# Reshaping a helical minibinder against a PadR-family regulator

A tyrosine near the start of a helix stood at the heart of this site, between an arginine-bearing strand and a short serine–glutamate–serine stretch. It belongs to the target, a PadR-family transcriptional regulator from Bacillota. Every structure and binding outcome here came from a predictive model, and none was measured.

Target sequence: MTFQIQSQILEFCVLSIVSKGDVYGYQLTQRLQEAMTLSESTLYPVLRRLSAGGYLSTYDKNFDGRNRRYYRLTPMGRARLQGDLKMWKEYVLGVEKIIGGDER

Starting binder, 89 residues: SRFFRLIVRLARRQLRRLRRQAQGGDQQGQQDVRELENAIRWFERDYREKADQMSPEELAEAYIWILGEFLGKEDKEELKEALRRIRNQ

Predicted complex (target, then binder):
Amino acid sequence: MTFQIQSQILEFCVLSIVSKGDVYGYQLTQRLQEAMTLSESTLYPVLRRLSAGGYLSTYDKNFDGRNRRYYRLTPMGRARLQGDLKMWKEYVLGVEKIIGGDER
Amino acid sequence: SRFFRLIVRLARRQLRRLRRQAQGGDQQGQQDVRELENAIRWFERDYREKADQMSPEELAEAYIWILGEFLGKEDKEELKEALRRIRNQ
């Protein structure tokens, strides 16, 4: 059995990927699946929520009849990502203290 | 479900079209084939794992999101009509 990814962690991962360059849905899914077990039906509501919240914006590009929707990180999304990075570092340190104990 | 079978049929039909177009060695066409092949595989695994956990409407919206961008206009319209029927239930 593997750990199931929590929605807030997935949001953090999405913002991080998009911060490194605009991506379309397939690219984002592929990058996440390379690092974790991911259900596609779980990813879409996250993207919809981040877009509705103003953390991502979208634009479309058409390539030979194929329409790709790109996600771009907004200034508000970048600010949120920086807060998420801080919370993540604190979370990991807390977990490591528990599983490693005080003797580490 | 009827929506699951519809979208798989449309996606596989589009895959056959893309494979024919890529036979000339076109690198963009080959990339599109690989992406659609992977997207169909992801869709089939996801459906098997999630069918009991989400509403049919939520699943349909997510599946149109990942597979619909590969499809032509007529196929997209067929999916939208199928989604409308789900929403009216």

The binder met the target through its second and third helices. Each trial was compared with the reference, the best design so far, initially the starting sequence.

## Trial 1: N38Q and E69D

Together, N38Q and E69D had a negative predicted effect. In helix 2, N38 had hydrogen-bonded to the target's Y26, whereas the longer glutamine only leaned against it. In helix 3, D69 kept the glutamate's contacts with target R68 and the R69 backbone, adding target Y24 and G25. Binder D46 also lost its hydrogen bond to target S41.

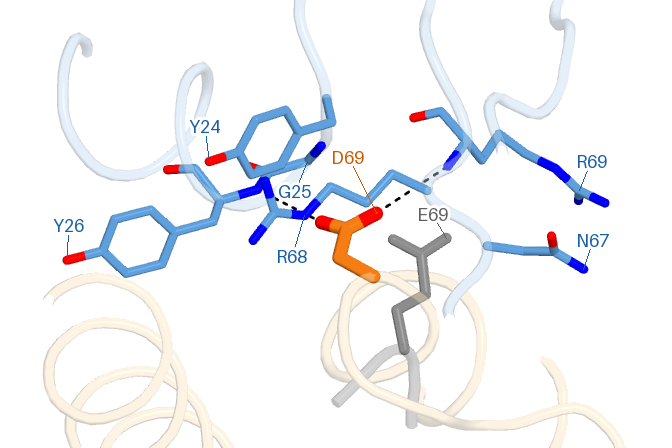
E69D near target Y24, G25, R68 and R69, with the old side chain gray, the new one orange and target residues blue. Each close-up shows one of several predicted models, with close polar atoms joined by dashes; the discussion ignores those that don't recur across predictions.

## Trial 2: I66L

I66L was expected to make a much weaker binder. The helix 3 isoleucine had grazed target G25, Y26, T29 and E40; leucine settled against E40 alone. Binder D32 lost its salt bridge to target R68, and D46 its hydrogen bond to target S39. Moving the side chain's branch point may have shifted how the helices sat.

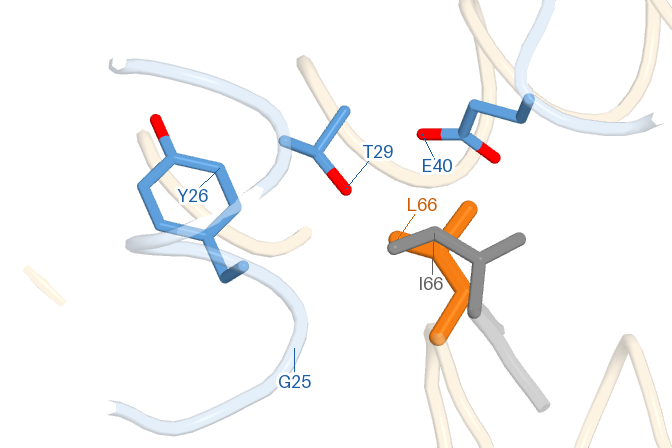
I66L beside target G25, Y26, T29 and E40.

## Trial 3: Q31R and I66L

Combining Q31R with I66L also had a strongly negative predicted effect. Position 31, in helix 2, made no lasting target contact as either residue. L66 again rested against target E40, and the bridge from binder D32 to target R68 again disappeared.

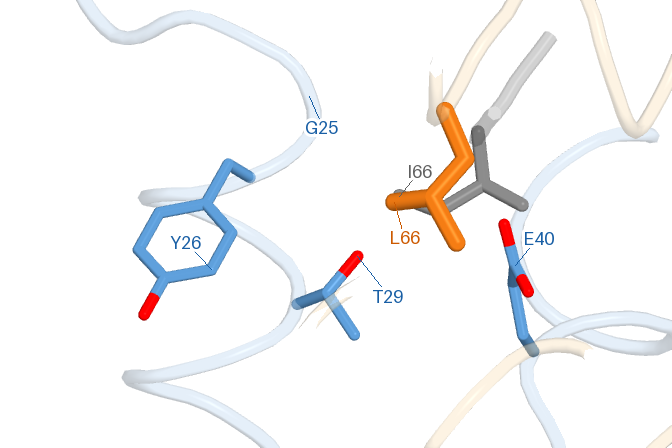
I66L with target G25, Y26, T29 and E40.

## Trial 4: E69D

For E69D alone, the expectation was a far weaker binder. Aspartate preserved the contacts with target R68 and the R69 backbone, but binder D46 lost its hydrogen bonds to target S39 and S41. Perhaps the shorter side chain kept its grip at the cost of shifting the binder.

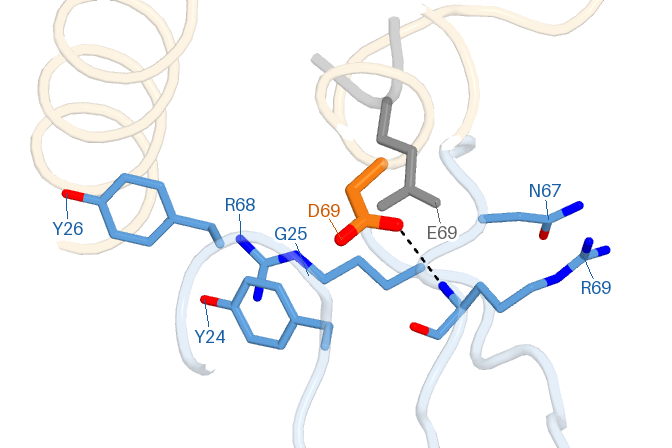
E69D beside target R68 and R69.

## Trial 5: N38Q

By itself, N38Q had a large negative predicted effect. The model could not place the binder reliably, leaving no new contacts to interpret. Asparagine's shorter reach probably suited the hydrogen bond to target Y26. Why this substitution and E69D did less harm together than apart remained unexplained.

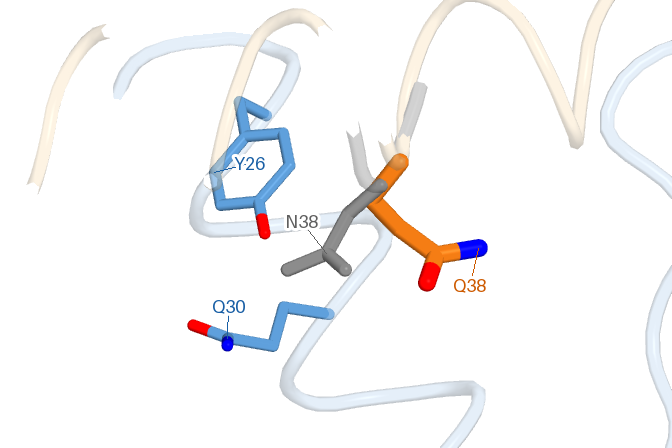
N38Q near target Y26 and Q30.

## Trial 6: D46G and L59M

The design carrying D46G and L59M was expected to be a weaker binder. D46, in helix 2, had hydrogen-bonded to target S39 and S41; glycine, with no side chain, only brushed S39 and E40. In helix 3, M59 lost leucine's slight touch on target S41. Binder W42 also moved off target Y26 and Q30. The missing carboxylate was a plausible cause, though not an isolated one.

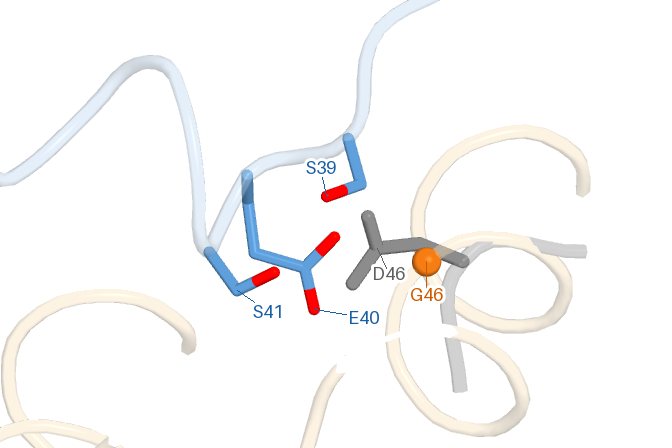
D46G opposite target S39, E40 and S41.

## Trial 7: E35D and L59E

The predicted effect of E35D with L59E was sharply negative, and no dependable binding arrangement emerged. E35, in helix 2, had hydrogen-bonded to target Y24, lain against Y26 and formed salt bridges with R66 and R68. Aspartate may have fallen short of these partners, while E59 added charge at the interface's edge.

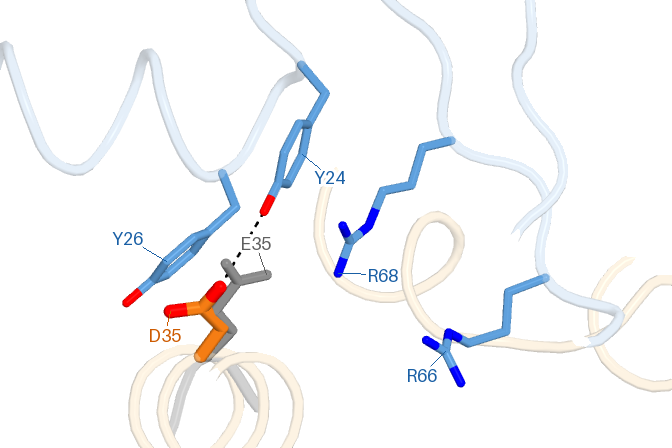
E35D among target Y24, Y26, R66 and R68.

## Trial 8: R34E and E61V

R34E plus E61V gave what was expected to be a much weaker binder, with no trustworthy placement. Binder R34, in helix 2, had only skimmed target Y26, but E61, in helix 3, had paired with target R48. Valine cannot form that salt bridge, although the charge reversal at 34 could also have contributed.

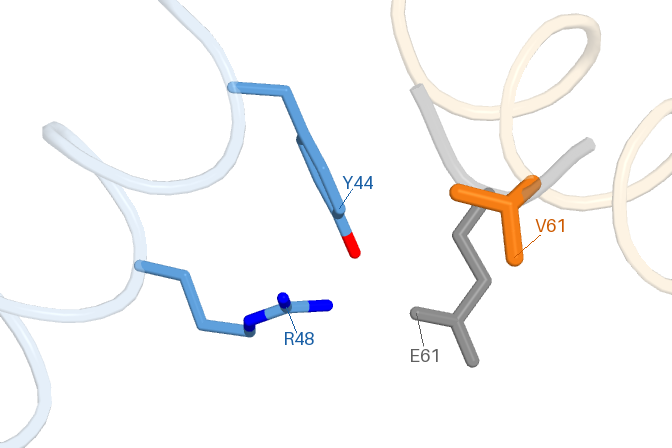
E61V near target Y44 and R48.

## Trial 9: F70Q

F70Q had a strongly negative predicted effect. The helix 3 phenylalanine had lain against target R66, and with glutamine the binder's position became uncertain. An aromatic face can support an arginine side chain in a way that a flexible amide probably could not.

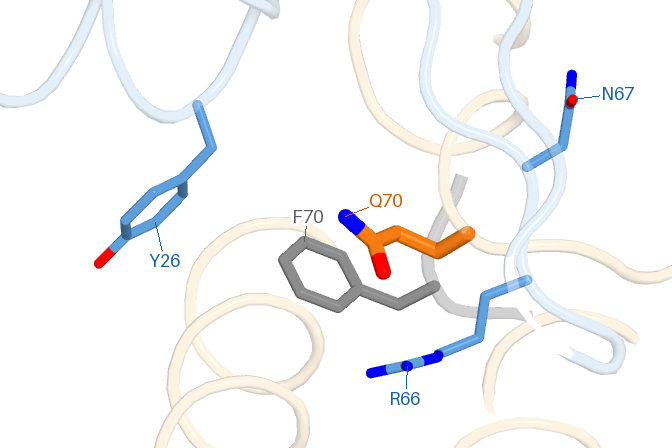
F70Q near target Y26, R66 and N67.

## Trial 10: I66L and I86L

With I66L and I86L, a weaker binder was expected. L66 once more lay against target E40, while binder D46 lost its hydrogen bonds to target S39 and S41. Position 86, in helix 4, stayed off the interface, so the contacts did not explain why the penalty was milder than for I66L alone.

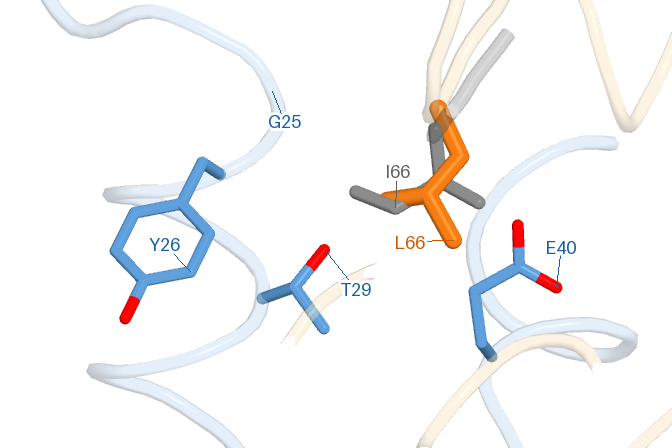
I66L next to target G25, Y26, T29 and E40.

## Trial 11: W42Y

The predicted effect of W42Y was large and negative. This helix 2 tryptophan had covered target Y26, T29, Q30 and Q33, and hydrogen-bonded to Q33. Tyrosine yielded no convincing complex, suggesting that its smaller ring and differently placed donor could not replace the indole.

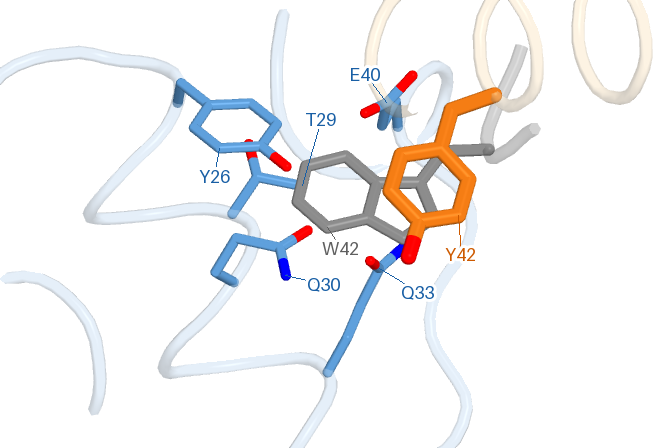
W42Y against target Y26, T29, Q30 and Q33.

## Trial 12: A62M

A62M was expected to produce a far weaker binder, and its docking was unresolved. The helix 3 alanine had sat snugly against target S41 and Y44. There was probably no room for methionine.

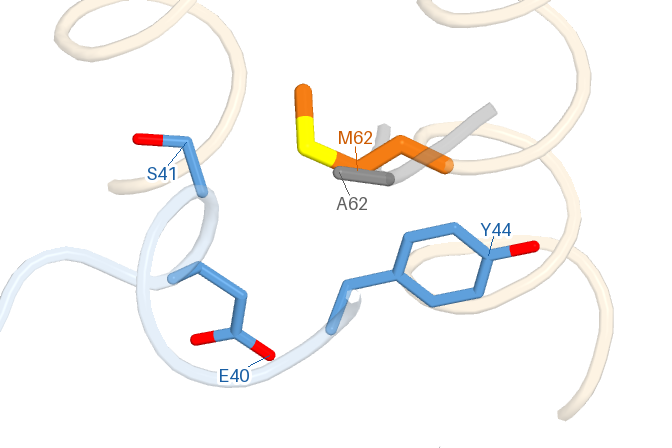
A62M facing target E40, S41 and Y44.

## Trial 13: D46T and E69D

Pairing D46T with E69D had a strongly negative predicted effect and left the complex poorly defined. Threonine removed the carboxylate that had engaged target S39 and S41, while aspartate shortened the side chain facing target R68. Since E69D had been costly alone, the threonine's share could not be judged.

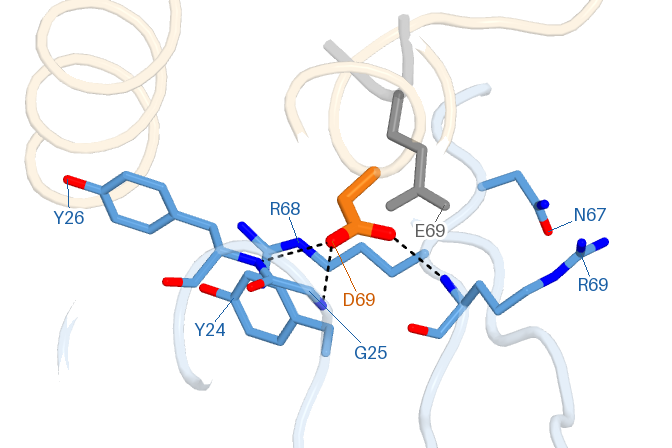
E69D near target Y24, R68 and R69.

## Trial 14: W42I and I66K

A much weaker binder was expected from W42I with I66K, and the model found no reliable fit. Isoleucine lacked the ring and donor that tryptophan had offered target Y26 and Q33. Lysine brought charge to a hydrophobic position near target E40. Either change could have been responsible.

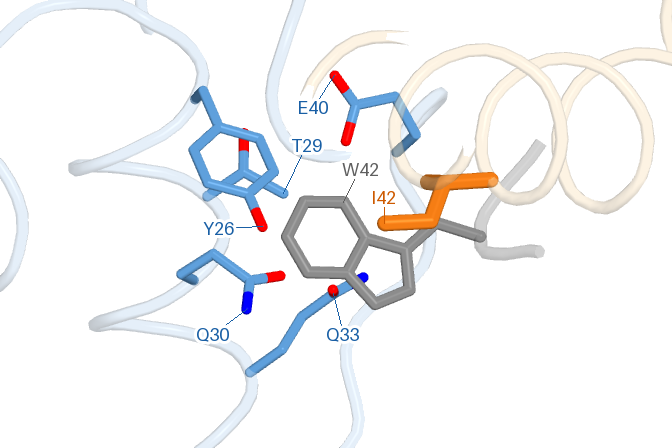
W42I beside target Y26, T29, Q30 and Q33.

## Trial 15: E35I

For E35I, the predicted effect was heavily negative, again without a credible placement. Isoleucine could neither hydrogen-bond to target Y24 nor pair with R66 and R68. Alongside the aspartate variant, this suggested that both charge and reach mattered here.

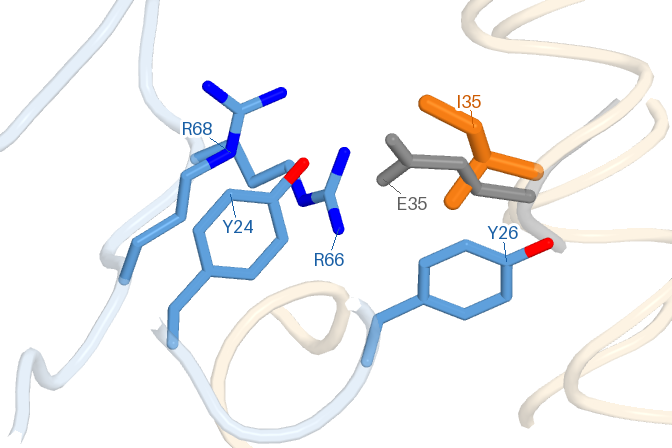
E35I, laid onto the earlier design's pose, with target Y24, Y26, R66 and R68.

## Trial 16: G72R

G72R had a positive predicted effect and became the reference. The glycine, in the loop after helix 3, had made no lasting target contact, and arginine only skimmed target G65 and R66. Binder I66 now nestled against target G25 and Y26, while E69 left target R68. The benefit may have been indirect, since replacing glycine can stiffen a loop and reposition the neighboring helix.

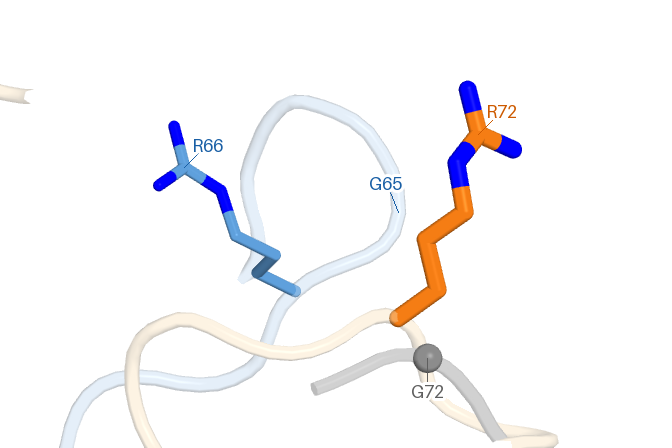
G72R near target G65 and R66.

## Trial 17: I7L and I66L

Adding I7L and I66L gave a design expected to be a stronger binder, which became the reference with R72 retained. Position 7, in helix 1, remained off the interface. L66 gave up target G25 and Y26 but kept E40. That glutamate gained a salt bridge from binder R45, contact with W42 and a backbone hydrogen bond with D46.

Because I66L had been unfavorable earlier, its effect probably depended on R72, L7 or both. No trial separated these possibilities.

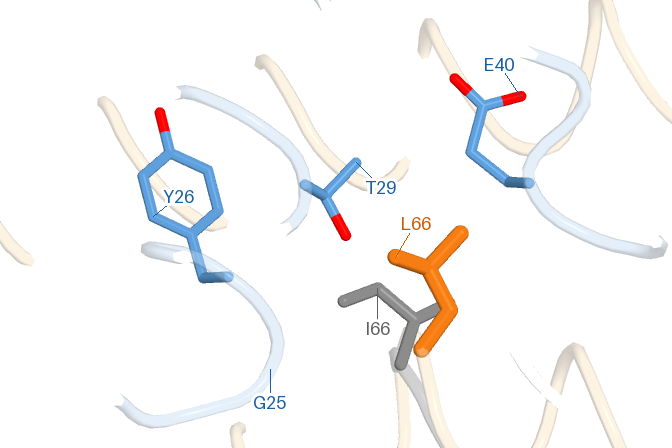
I66L alongside target G25, Y26, T29 and E40.

## Trial 18: W65M

The predicted effect of W65M was strongly negative. The helix 3 tryptophan had contacted target G25, L43, Y44 and L47 and hydrogen-bonded to Y71. Methionine reached only Y44 and L47, and the bridge from binder R45 to target E40 was lost. This pocket appeared to need the indole's breadth and donor as well as hydrophobicity.

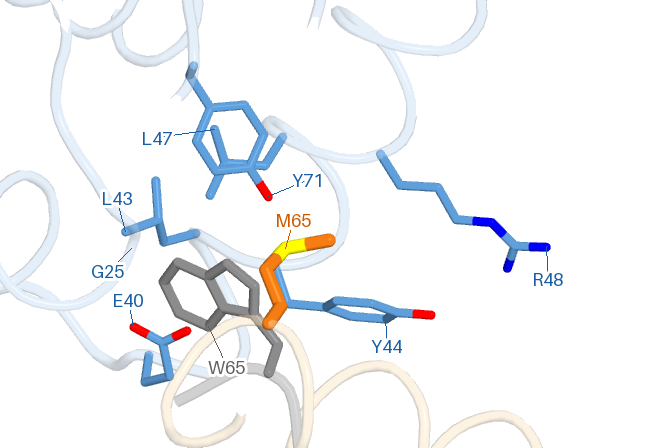
W65M among target G25, L43, Y44, L47 and Y71.

## Trial 19: K73Q

K73Q had an essentially neutral predicted effect and was not carried forward. Both residues, at the start of helix 4, hydrogen-bonded to target G65 backbone to backbone, which probably made the side chain matter little.

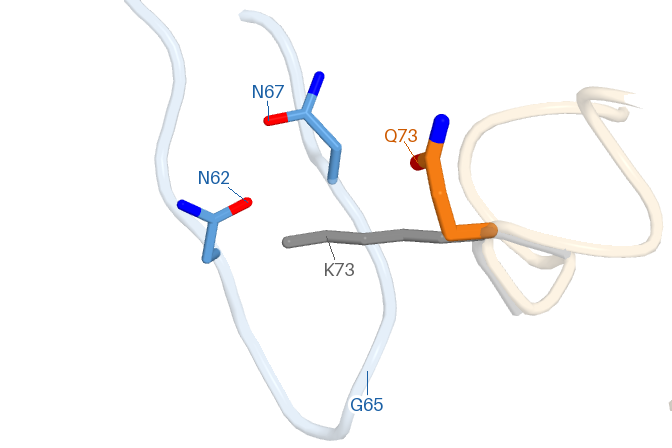
K73Q near target N62, G65 and N67.

## The final design: I7L, I66L and G72R

The best design came from trial 17. It was expected to be a far stronger binder than the start, and its interface was modelled with confidence.

Final sequence: SRFFRLLVRLARRQLRRLRRQAQGGDQQGQQDVRELENAIRWFERDYREKADQMSPEELAEAYIWLLGEFLRKEDKEELKEALRRIRNQ

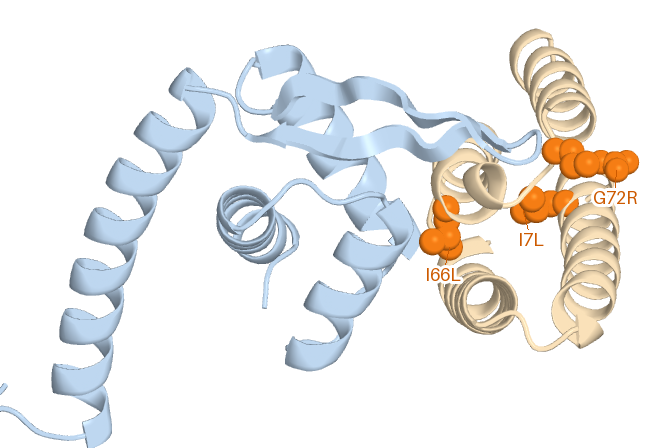
The final complex, with the target pale blue, the binder pale orange and side chains that differ from the start as orange spheres.

## What this target wants from a binder

The predictions favored two tryptophans as anchors: W42 across target Y26, T29, Q30 and Q33, and W65 between target G25, L43, Y44, L47 and Y71. Around target Y26 they favored a long acid at binder position 35, asparagine at 38, glutamate at 69 and an aromatic ring at 70. Position 62 did best small, against target S41 and Y44.

With less direct support, they favored D46 for the target's serines, and salt bridges from binder D32, R45 and E61 to target R66, E40 and R48, respectively. Arginine was preferred to glycine at 72, while leucine at 66 was favored only alongside L7 and R72.

The changes to avoid, on these predictions, were shrinking the tryptophans, crowding position 62, and altering the length or polarity of the side chains around target Y26, even by seemingly conservative substitutions.